The target is a bacteriophage holin of superfamily 6 (Holin_LLH) from Aerococcaceae, and the sequence used may be one domain of it.

Target sequence: MELFKQMFTTHLFQTIIVGFFALGSWLANRAVNAYRQSVNNKRRQMENESEEQELLKQGVLALLRFRVNRMCMRIKEKSFMTLDEKLDLDDIYKAYELLGGNSRTHLIYEETIKRYEIKEDN

Starting nanobody, with residues numbered sequentially along the chain: QVQLVESGGGLVQAGGSLRLSCAASRRLSGIGAVAWFRQAPGKEREFVAKIYLYVDLTTYGDSVKGRFTISRDNAEYLVYLQMDSLKPEDTAVYYCAAARGVSVSREPEKYDYWGQGTQVTVSS

Here is the predicted structure of the unmutated complex.
């Protein structure tokens, strides 16, 4: 009776202790996995945002290049520019350059501002 | 020197619509982009929408894409934010901001001029 009772009590405590550590280990593992997943999700989000920003930058550069070329072509066709056109062209070209635009558009811009005079429209 | 003033905020029920306006004190010369940001209580400012004035391109934050529309009226020096299908999560102070030149960044630090903000509250 006493030996059986002692063995039964010992197994009960061992089972409780093992169950407690198993639950604690399982909870710790879930917490680690959740933290790791959260960190990986944030890293992936930052990478996707960087790629999206680069694609947007290239799209904006293409649109700015197109706009500068069209403004320069219009000035060439009429052989002069107004003050407002000069200021707009300068602003748009500066934005293009600062965003990382190429030197080919620079040459077209420089030729336009050097070659044509500022006059009133009409 | 550009001064920005927001208007059009208020209280609206979920599923409703609201139109915000951002008025500049004068022509937006030298301003390449105008954006809307919002800040809910206890949160950081969130990018909402942006219009690139030199190229008429618009971009939107993921949480508002398809529901919000940014536009402008050059004759009135106005930029609008049309907000449709509003949700309680859209409740925030909405800020209008302007940047010299062009930046593709959604970071508030890249914007030179800011309005005072207008409150938008969406009830259940």
């Amino acid at each position: 009776m006493e030996l059986f009772k002692q063995m039964f009590t010992t197994h009960l405590f061992q089972t409780i202790i093992v169950g407690f550590f198993a639950l604690g280990s399982w909870l710790a593992n879930r917490a680690v996995n959740a933290y790791r997943q959260s960190v990986n999700n944030k890293r992936r989000q930052m990478e996707n945002e960087s790629e999206e920003q680069e694609l947007l930058k290239q799209g904006v550069l293409a649109l700015l290049r197109f706009r500068v070329n069209r403004m320069c072509m219009r000035i060439k066709e009429k052989s002069f520019m107004t003050l407002d056109e000069k200021l707009d062209l300068d602003d748009i070209y500066k934005a293009y350059e600062l965003l990382g635009g190429n030197s080919r558009t620079h040459l077209i811009y420089e030729e336009t501002i050097k070659r044509y005079e500022i006059k009133e429209d009409n | 020197q550009v001064q920005l003033v927001e208007s059009g905020g208020g209280l609206v029920q979920a599923g409703g619509s609201l139109r915000l306006s951002c008025a500049a004190s004068r022509r937006l010369s030298g301003i390449g982009a105008v954006a809307w940001f919002r800040q809910a209580p206890g949160k950081e400012r969130e990018f909402v929408a942006k219009i690139y004035l030199y190229v008429d391109l618009t971009t939107y934050g993921d949480s508002v894409k398809g529901r919000f529309t940014i536009s402008r009226d050059n004759a009135e020096y106005l930029v609008y934010l049309q907000m449709d299908s509003l949700k309680p999560e859209d409740t925030a102070v909405y800020y209008c901001a302007a940047a010299r030149g062009v930046s593709v960044s959604r970071e508030p630090e890249k914007y030179d001029y800011w309005g005072q903000g207008t409150q938008v509250t969406v009830s259940s």

Every structure and every binding result described here was computed by a model; none was measured.

The first round put arginine in place of Gly101 and glycine in place of Ser105, both in CDR3. The predicted outcome of this pair of swaps was a large loss of binding to the target, so the starting design remained the current lead. There, Gly101 made only slight contact with the target's Ala95, and Ser105 only slight contact with the target's Gln53. The variant's own contacts could not be read, because the model found no reliable placement for it. Contacts so slight do not explain so large a drop.

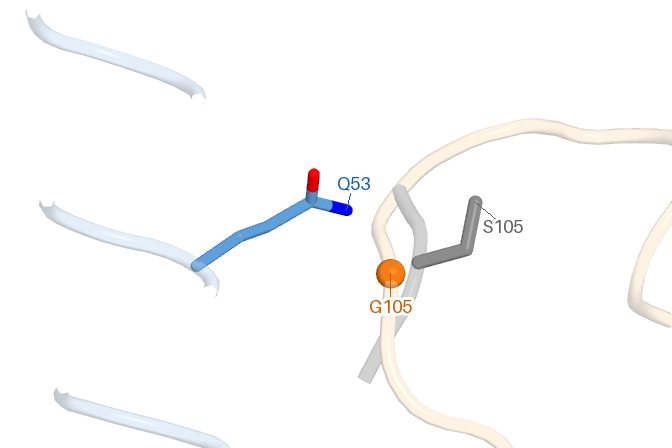
Close-up of glycine in place of Ser105, laid onto the earlier design's pose, with the old side chain gray, the new one orange and the target's Gln53 blue. Here and below, any dashes link polar atoms that lie close in one sampled model; the text counts only contacts that most of the models share.

The second round again put glycine in place of Ser105, this time with glutamate in place of Lys110, also in CDR3. For this variant, we expected binding to be weaker than the current lead's, and the lead was kept. Lys110 had no steady contact with the target, while Ser105 sat lightly against the target's Gln53. Glycine has no polar side chain to offer that glutamine, which may have contributed, but the charge reversal at 110 came along with it and the two were never separated.

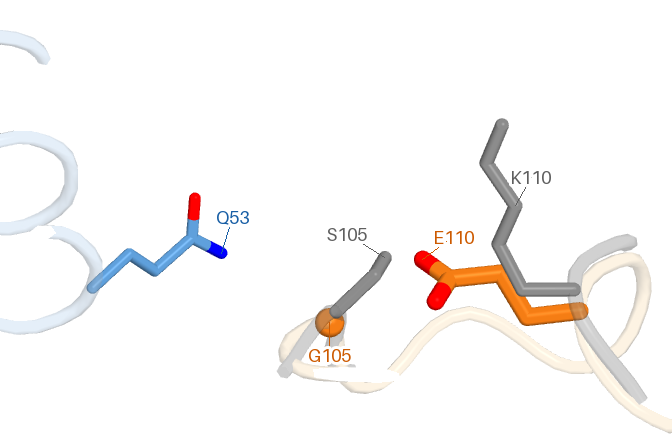
Close-up of glycine in place of Ser105 and glutamate in place of Lys110, with the target's Gln53.

The third round put alanine in place of Gly32 and asparagine in place of Ala33, both in CDR1, and arginine in place of Gly101. Together, these swaps were predicted to make binding much stronger, and the variant became the current lead. The contacts do not show why. Positions 32 and 33 had no steady contact with the target before or after. Position 101 merely moved its light touch from the target's Ala95 to the target's Leu98, and a salt bridge between the nanobody's Arg27 and the target's Asp88 disappeared. Arginine at 101 had also been part of the first round's poor result, so its effect cannot be judged alone.

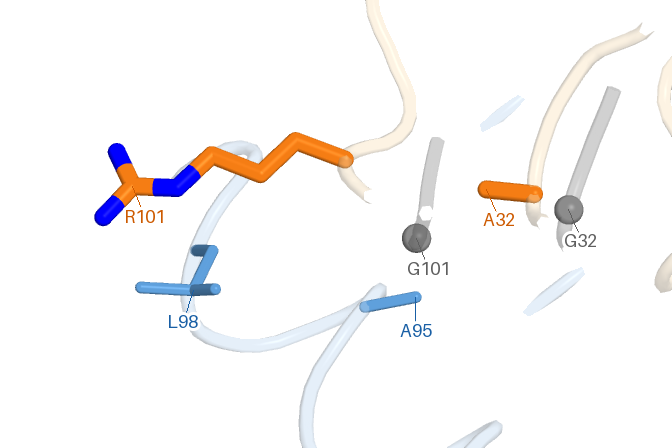
Close-up of arginine in place of Gly101 and alanine in place of Gly32, with the target's Ala95 and Leu98.

The fourth round put glycine in place of Tyr54 and asparagine in place of Asp56, both in CDR2, and threonine in place of Val104 in CDR3. The predicted outcome was a large loss of binding to the target, and the swaps were dropped. In the current lead, Tyr54 lay against the target's Leu64, Asp91, Ile92 and Ala95, and its backbone hydrogen-bonded to the target's Arg67. Val104 rested on the target's Gln53, Leu56 and Lys57, while Asp56 had no steady contact. A likely reason is that glycine gave up the whole tyrosine side chain, though polar threonine may have hurt too.

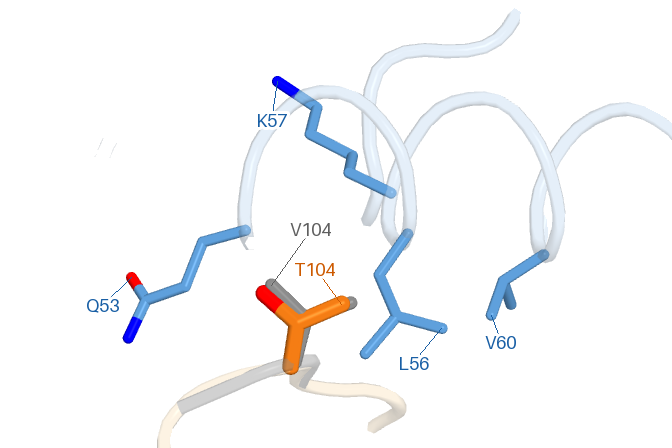
Close-up of threonine in place of Val104, laid onto the earlier design's pose, with the target's Gln53, Leu56, Lys57 and Val60.

The fifth round put asparagine in place of Tyr52, leucine in place of Tyr54 and histidine in place of Arg101. For this variant, we expected binding to be far weaker than the current lead's, which stayed unchanged. Tyr52 had covered the target's Val60, Tyr54 had its broad contact around Leu64 and Ile92, and Arg101 only grazed Leu98. Two aromatic rings were lost at once, which probably mattered, but the round does not show which loss cost more.

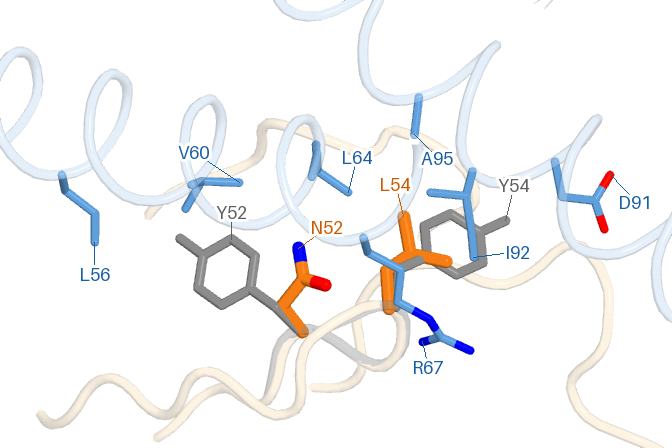
Close-up of leucine in place of Tyr54 and asparagine in place of Tyr52, laid onto the earlier design's pose, with the target's Leu56, Val60, Leu64, Arg67, Asp91, Ile92 and Ala95.

The sixth round put phenylalanine in place of Tyr52 and histidine in place of Leu57, both in CDR2. This pair was predicted to make binding much weaker, and the current lead held. Tyr52 had been in contact with the target's Val60, and Leu57 with the target's Leu63. Phenylalanine keeps the ring and loses only the hydroxyl, whereas histidine puts a more polar group beside a greasy leucine. The second change looks the more harmful, though that is an inference.

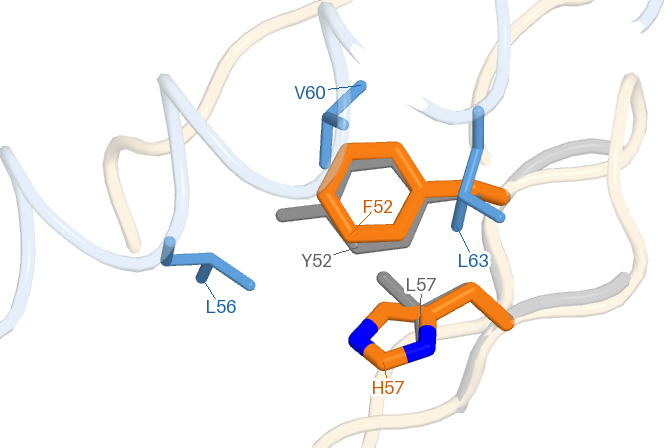
Close-up of histidine in place of Leu57 and phenylalanine in place of Tyr52, laid onto the earlier design's pose, with the target's Leu56, Val60 and Leu63.

The seventh round put asparagine in place of Tyr54 and leucine in place of Val55. The predicted outcome was a large loss of binding to the target, and neither swap was carried forward. Val55 had sat against the target's Leu63 and Leu64, next to the wide patch held by Tyr54. Asparagine is small and polar, a poor stand-in for a tyrosine ring among nonpolar neighbors, and this may explain much of the fall. Leucine at 55 stayed greasy but was bulkier, and its share is unknown.

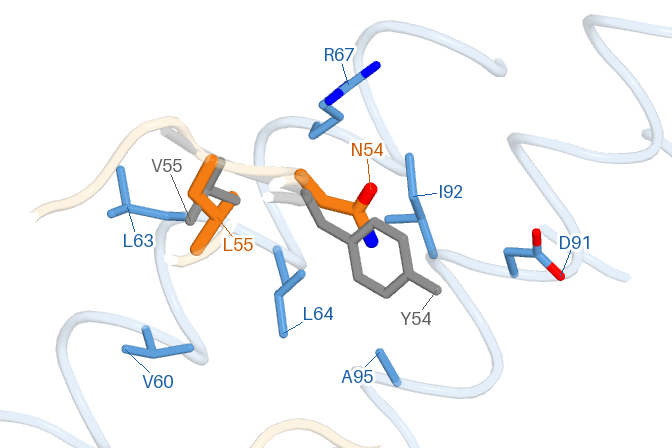
Close-up of asparagine in place of Tyr54 and leucine in place of Val55, laid onto the earlier design's pose, with the target's Val60, Leu63, Leu64, Arg67, Asp91, Ile92 and Ala95.

The eighth round put lysine in place of Thr58 in CDR2 and isoleucine in place of Arg101 in CDR3. For this variant, we expected binding to be stronger than the current lead's, by a plain margin, and it became the new lead. Position 58 had no steady contact with the target either before or after. Position 101 kept its light touch on the target's Leu98, now with a nonpolar side chain instead of a charged one. That better match with leucine may have helped, although the two swaps came together.

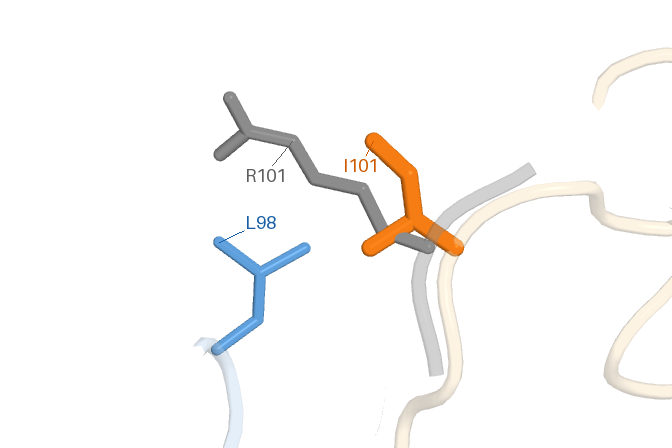
Close-up of isoleucine in place of Arg101, with the target's Leu98.

The ninth round put alanine in place of Gly30 in CDR1 and lysine in place of Leu57 in CDR2. These swaps were predicted to make binding much weaker, and the current lead was retained. Gly30 had only brushed the target's Asp91, while Leu57 rested on the target's Leu63. A charged lysine is a poor partner for that leucine, which is the likelier source of the trouble, but alanine at 30 was not tested separately.

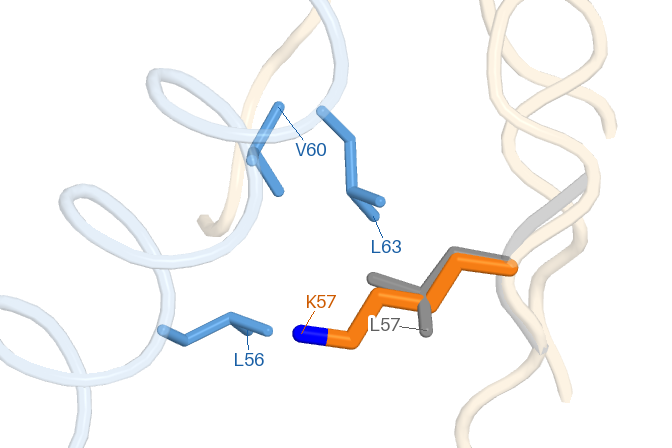
Close-up of lysine in place of Leu57, laid onto the earlier design's pose, with the target's Leu56, Val60 and Leu63.

The tenth round put threonine in place of Lys58, restoring the starting residue, and leucine in place of Val102 in CDR3. The predicted outcome was no real change in binding to the target, so the current lead was not replaced. Position 58 again had no steady contact. Val102 had touched the target's Ala95 and Leu99, and leucine kept both while adding Val60 and Leu64. More contacts did not bring a better prediction, perhaps because one greasy side chain had simply replaced another.

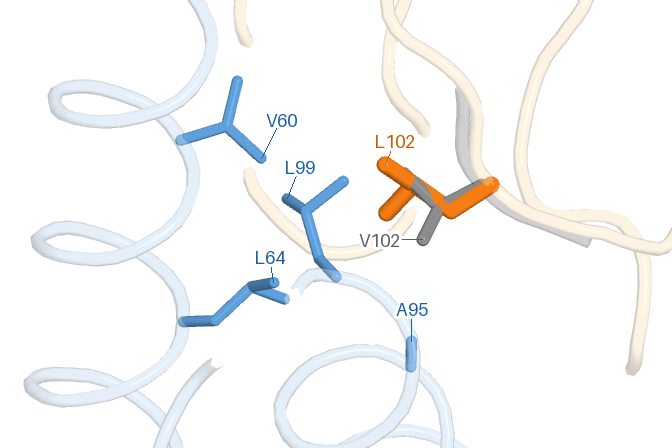
Close-up of leucine in place of Val102, with the target's Val60, Leu64, Ala95 and Leu99.

The eleventh round put valine in place of Gly30, leucine in place of Tyr54 and phenylalanine in place of Leu57. For this variant, we expected binding to be far weaker than the current lead's, and the lead stayed. Leucine at 54 is nonpolar but not aromatic, so greasiness alone may not replace the tyrosine that met Leu64, Asp91, Ile92 and Ala95 on the target. Phenylalanine at 57 was also larger than the leucine it replaced, and the round cannot divide the blame.

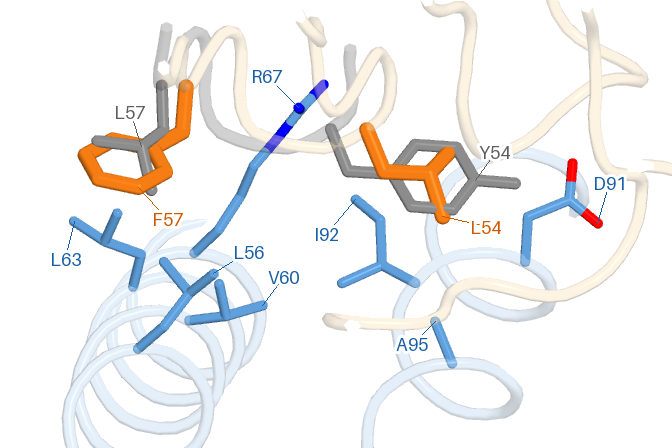
Close-up of leucine in place of Tyr54 and phenylalanine in place of Leu57, with the target's Leu56, Val60, Leu63, Arg67, Asp91, Ile92 and Ala95.

The twelfth round put tryptophan in place of Ile101 and glutamine in place of Val102. This pair was predicted to make binding much weaker, and it was set aside. Ile101 had lightly touched the target's Leu98, and Val102 had been against Ala95 and Leu99. Glutamine brought polarity to a nonpolar spot where leucine had been tolerated, a plausible cause, but the much larger tryptophan next door could also have contributed.

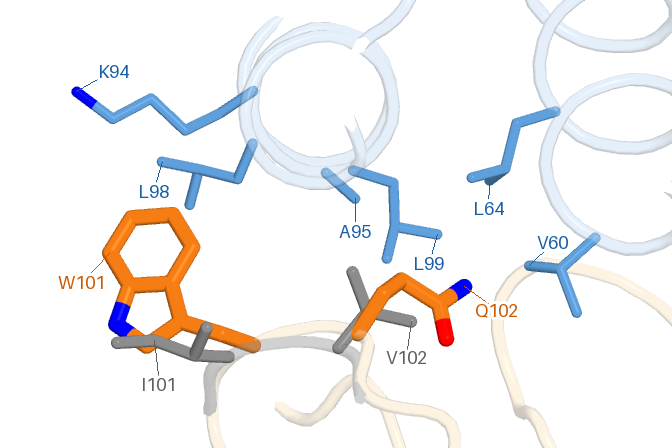
Close-up of glutamine in place of Val102 and tryptophan in place of Ile101, laid onto the earlier design's pose, with the target's Val60, Leu64, Lys94, Ala95, Leu98 and Leu99.

The thirteenth round put isoleucine in place of Leu53, isoleucine in place of Val55 and histidine in place of Leu57, all in CDR2. The predicted outcome was a large loss of binding to the target, leaving the current lead in place. Leu53 had only skimmed the target's Arg67, Val55 had met Leu63 and Leu64, and Leu57 had met Leu63. The two isoleucines stayed nonpolar, so the more polar histidine is the likelier problem, though this remains unproven.

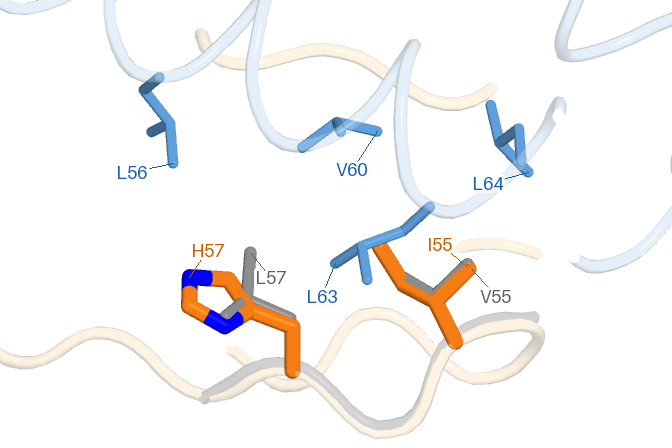
Close-up of histidine in place of Leu57 and isoleucine in place of Val55, laid onto the earlier design's pose, with the target's Leu56, Val60, Leu63 and Leu64.

The fourteenth round put asparagine in place of Ser29 in CDR1, glutamate in place of Leu57 and serine in place of Val104. For this variant, we expected binding to be far weaker than the current lead's, and no swap was kept. Ser29 had no steady contact with the target. Leu57 and Val104 did, on Leu63 and on Gln53, Leu56 and Lys57 respectively, and both gave way to polar or charged side chains. Losing greasy contact at two places probably hurt.

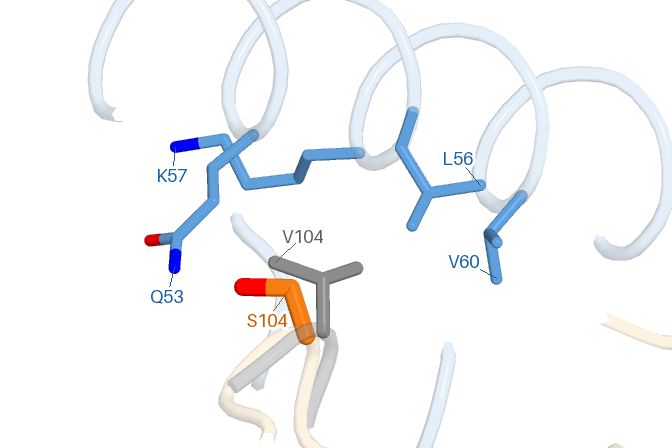
Close-up of serine in place of Val104, laid onto the earlier design's pose, with the target's Gln53, Leu56, Lys57 and Val60.

The fifteenth round put tryptophan in place of Leu57 and tyrosine in place of Val104. These swaps were predicted to make binding much weaker, and the current lead stood. Both newcomers were aromatic and much larger than the residues they replaced at Leu63 and at the Gln53, Leu56 and Lys57 patch of the target. Excess size is a reasonable suspect, at one position or both.

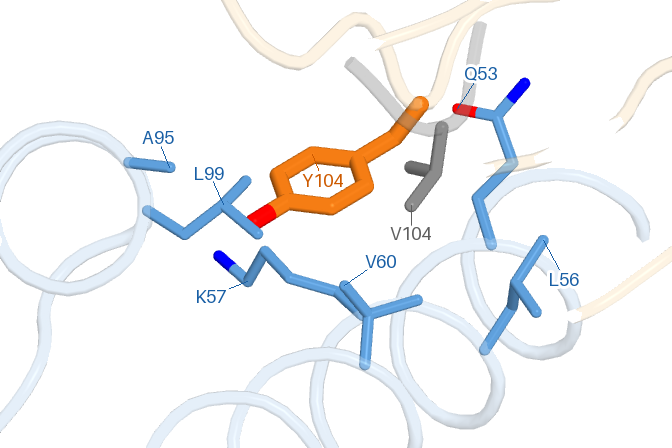
Close-up of tyrosine in place of Val104, laid onto the earlier design's pose, with the target's Gln53, Leu56, Lys57, Val60, Ala95 and Leu99.

The overall best was therefore the eighth-round design, which carries Ala32, Asn33, Lys58 and Ile101. It was predicted to bind far more strongly than the starting nanobody, with moderate confidence in its modelled interface.

Final nanobody: QVQLVESGGGLVQAGGSLRLSCAASRRLSGIANVAWFRQAPGKEREFVAKIYLYVDLKTYGDSVKGRFTISRDNAEYLVYLQMDSLKPEDTAVYYCAAARIVSVSREPEKYDYWGQGTQVTVSS

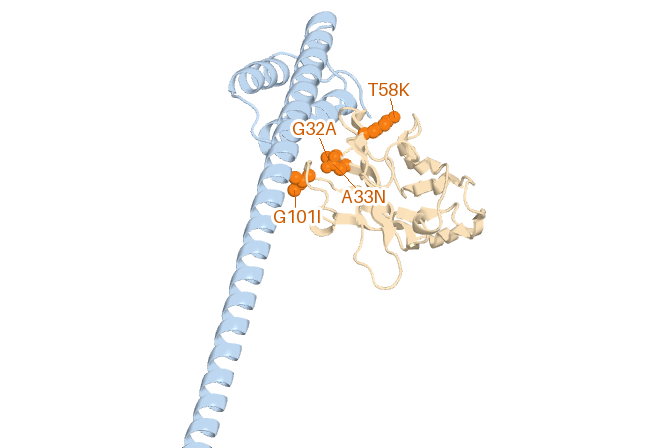
The whole final complex, with the target pale blue, the binder pale orange and the side chains that differ from the start shown as orange spheres.

What this target wants, as far as the predictions go, is a mostly nonpolar nanobody surface laid against its helices. They favor keeping tyrosine at 54, where glycine, asparagine and leucine all appeared in much weaker variants, and keeping tyrosine at 52 over the target's Val60, though there the evidence is less direct. At 57, facing Leu63, they favor leucine: histidine, lysine and glutamate, as well as the larger phenylalanine and tryptophan, all came with large losses. At 104 they favor a compact, nonpolar valine over threonine, serine or tyrosine. Position 102 seems to accept valine or leucine, but probably not glutamine. Valine at 55 is the safe choice, since leucine and isoleucine were tried only in poor company. Thr59, which rests on the target's Leu56, was never changed. At 101, isoleucine beside Leu98 is the best-supported choice.

The things to avoid are charge or polarity against the leucine-rich patch, and oversized rings where a modest side chain already fits. Most of these swaps were made in combination, so each lesson about a single position is a lean, not a proof. The gain from the third round also remains unexplained by its contacts, a reminder that counting contacts alone would have missed it.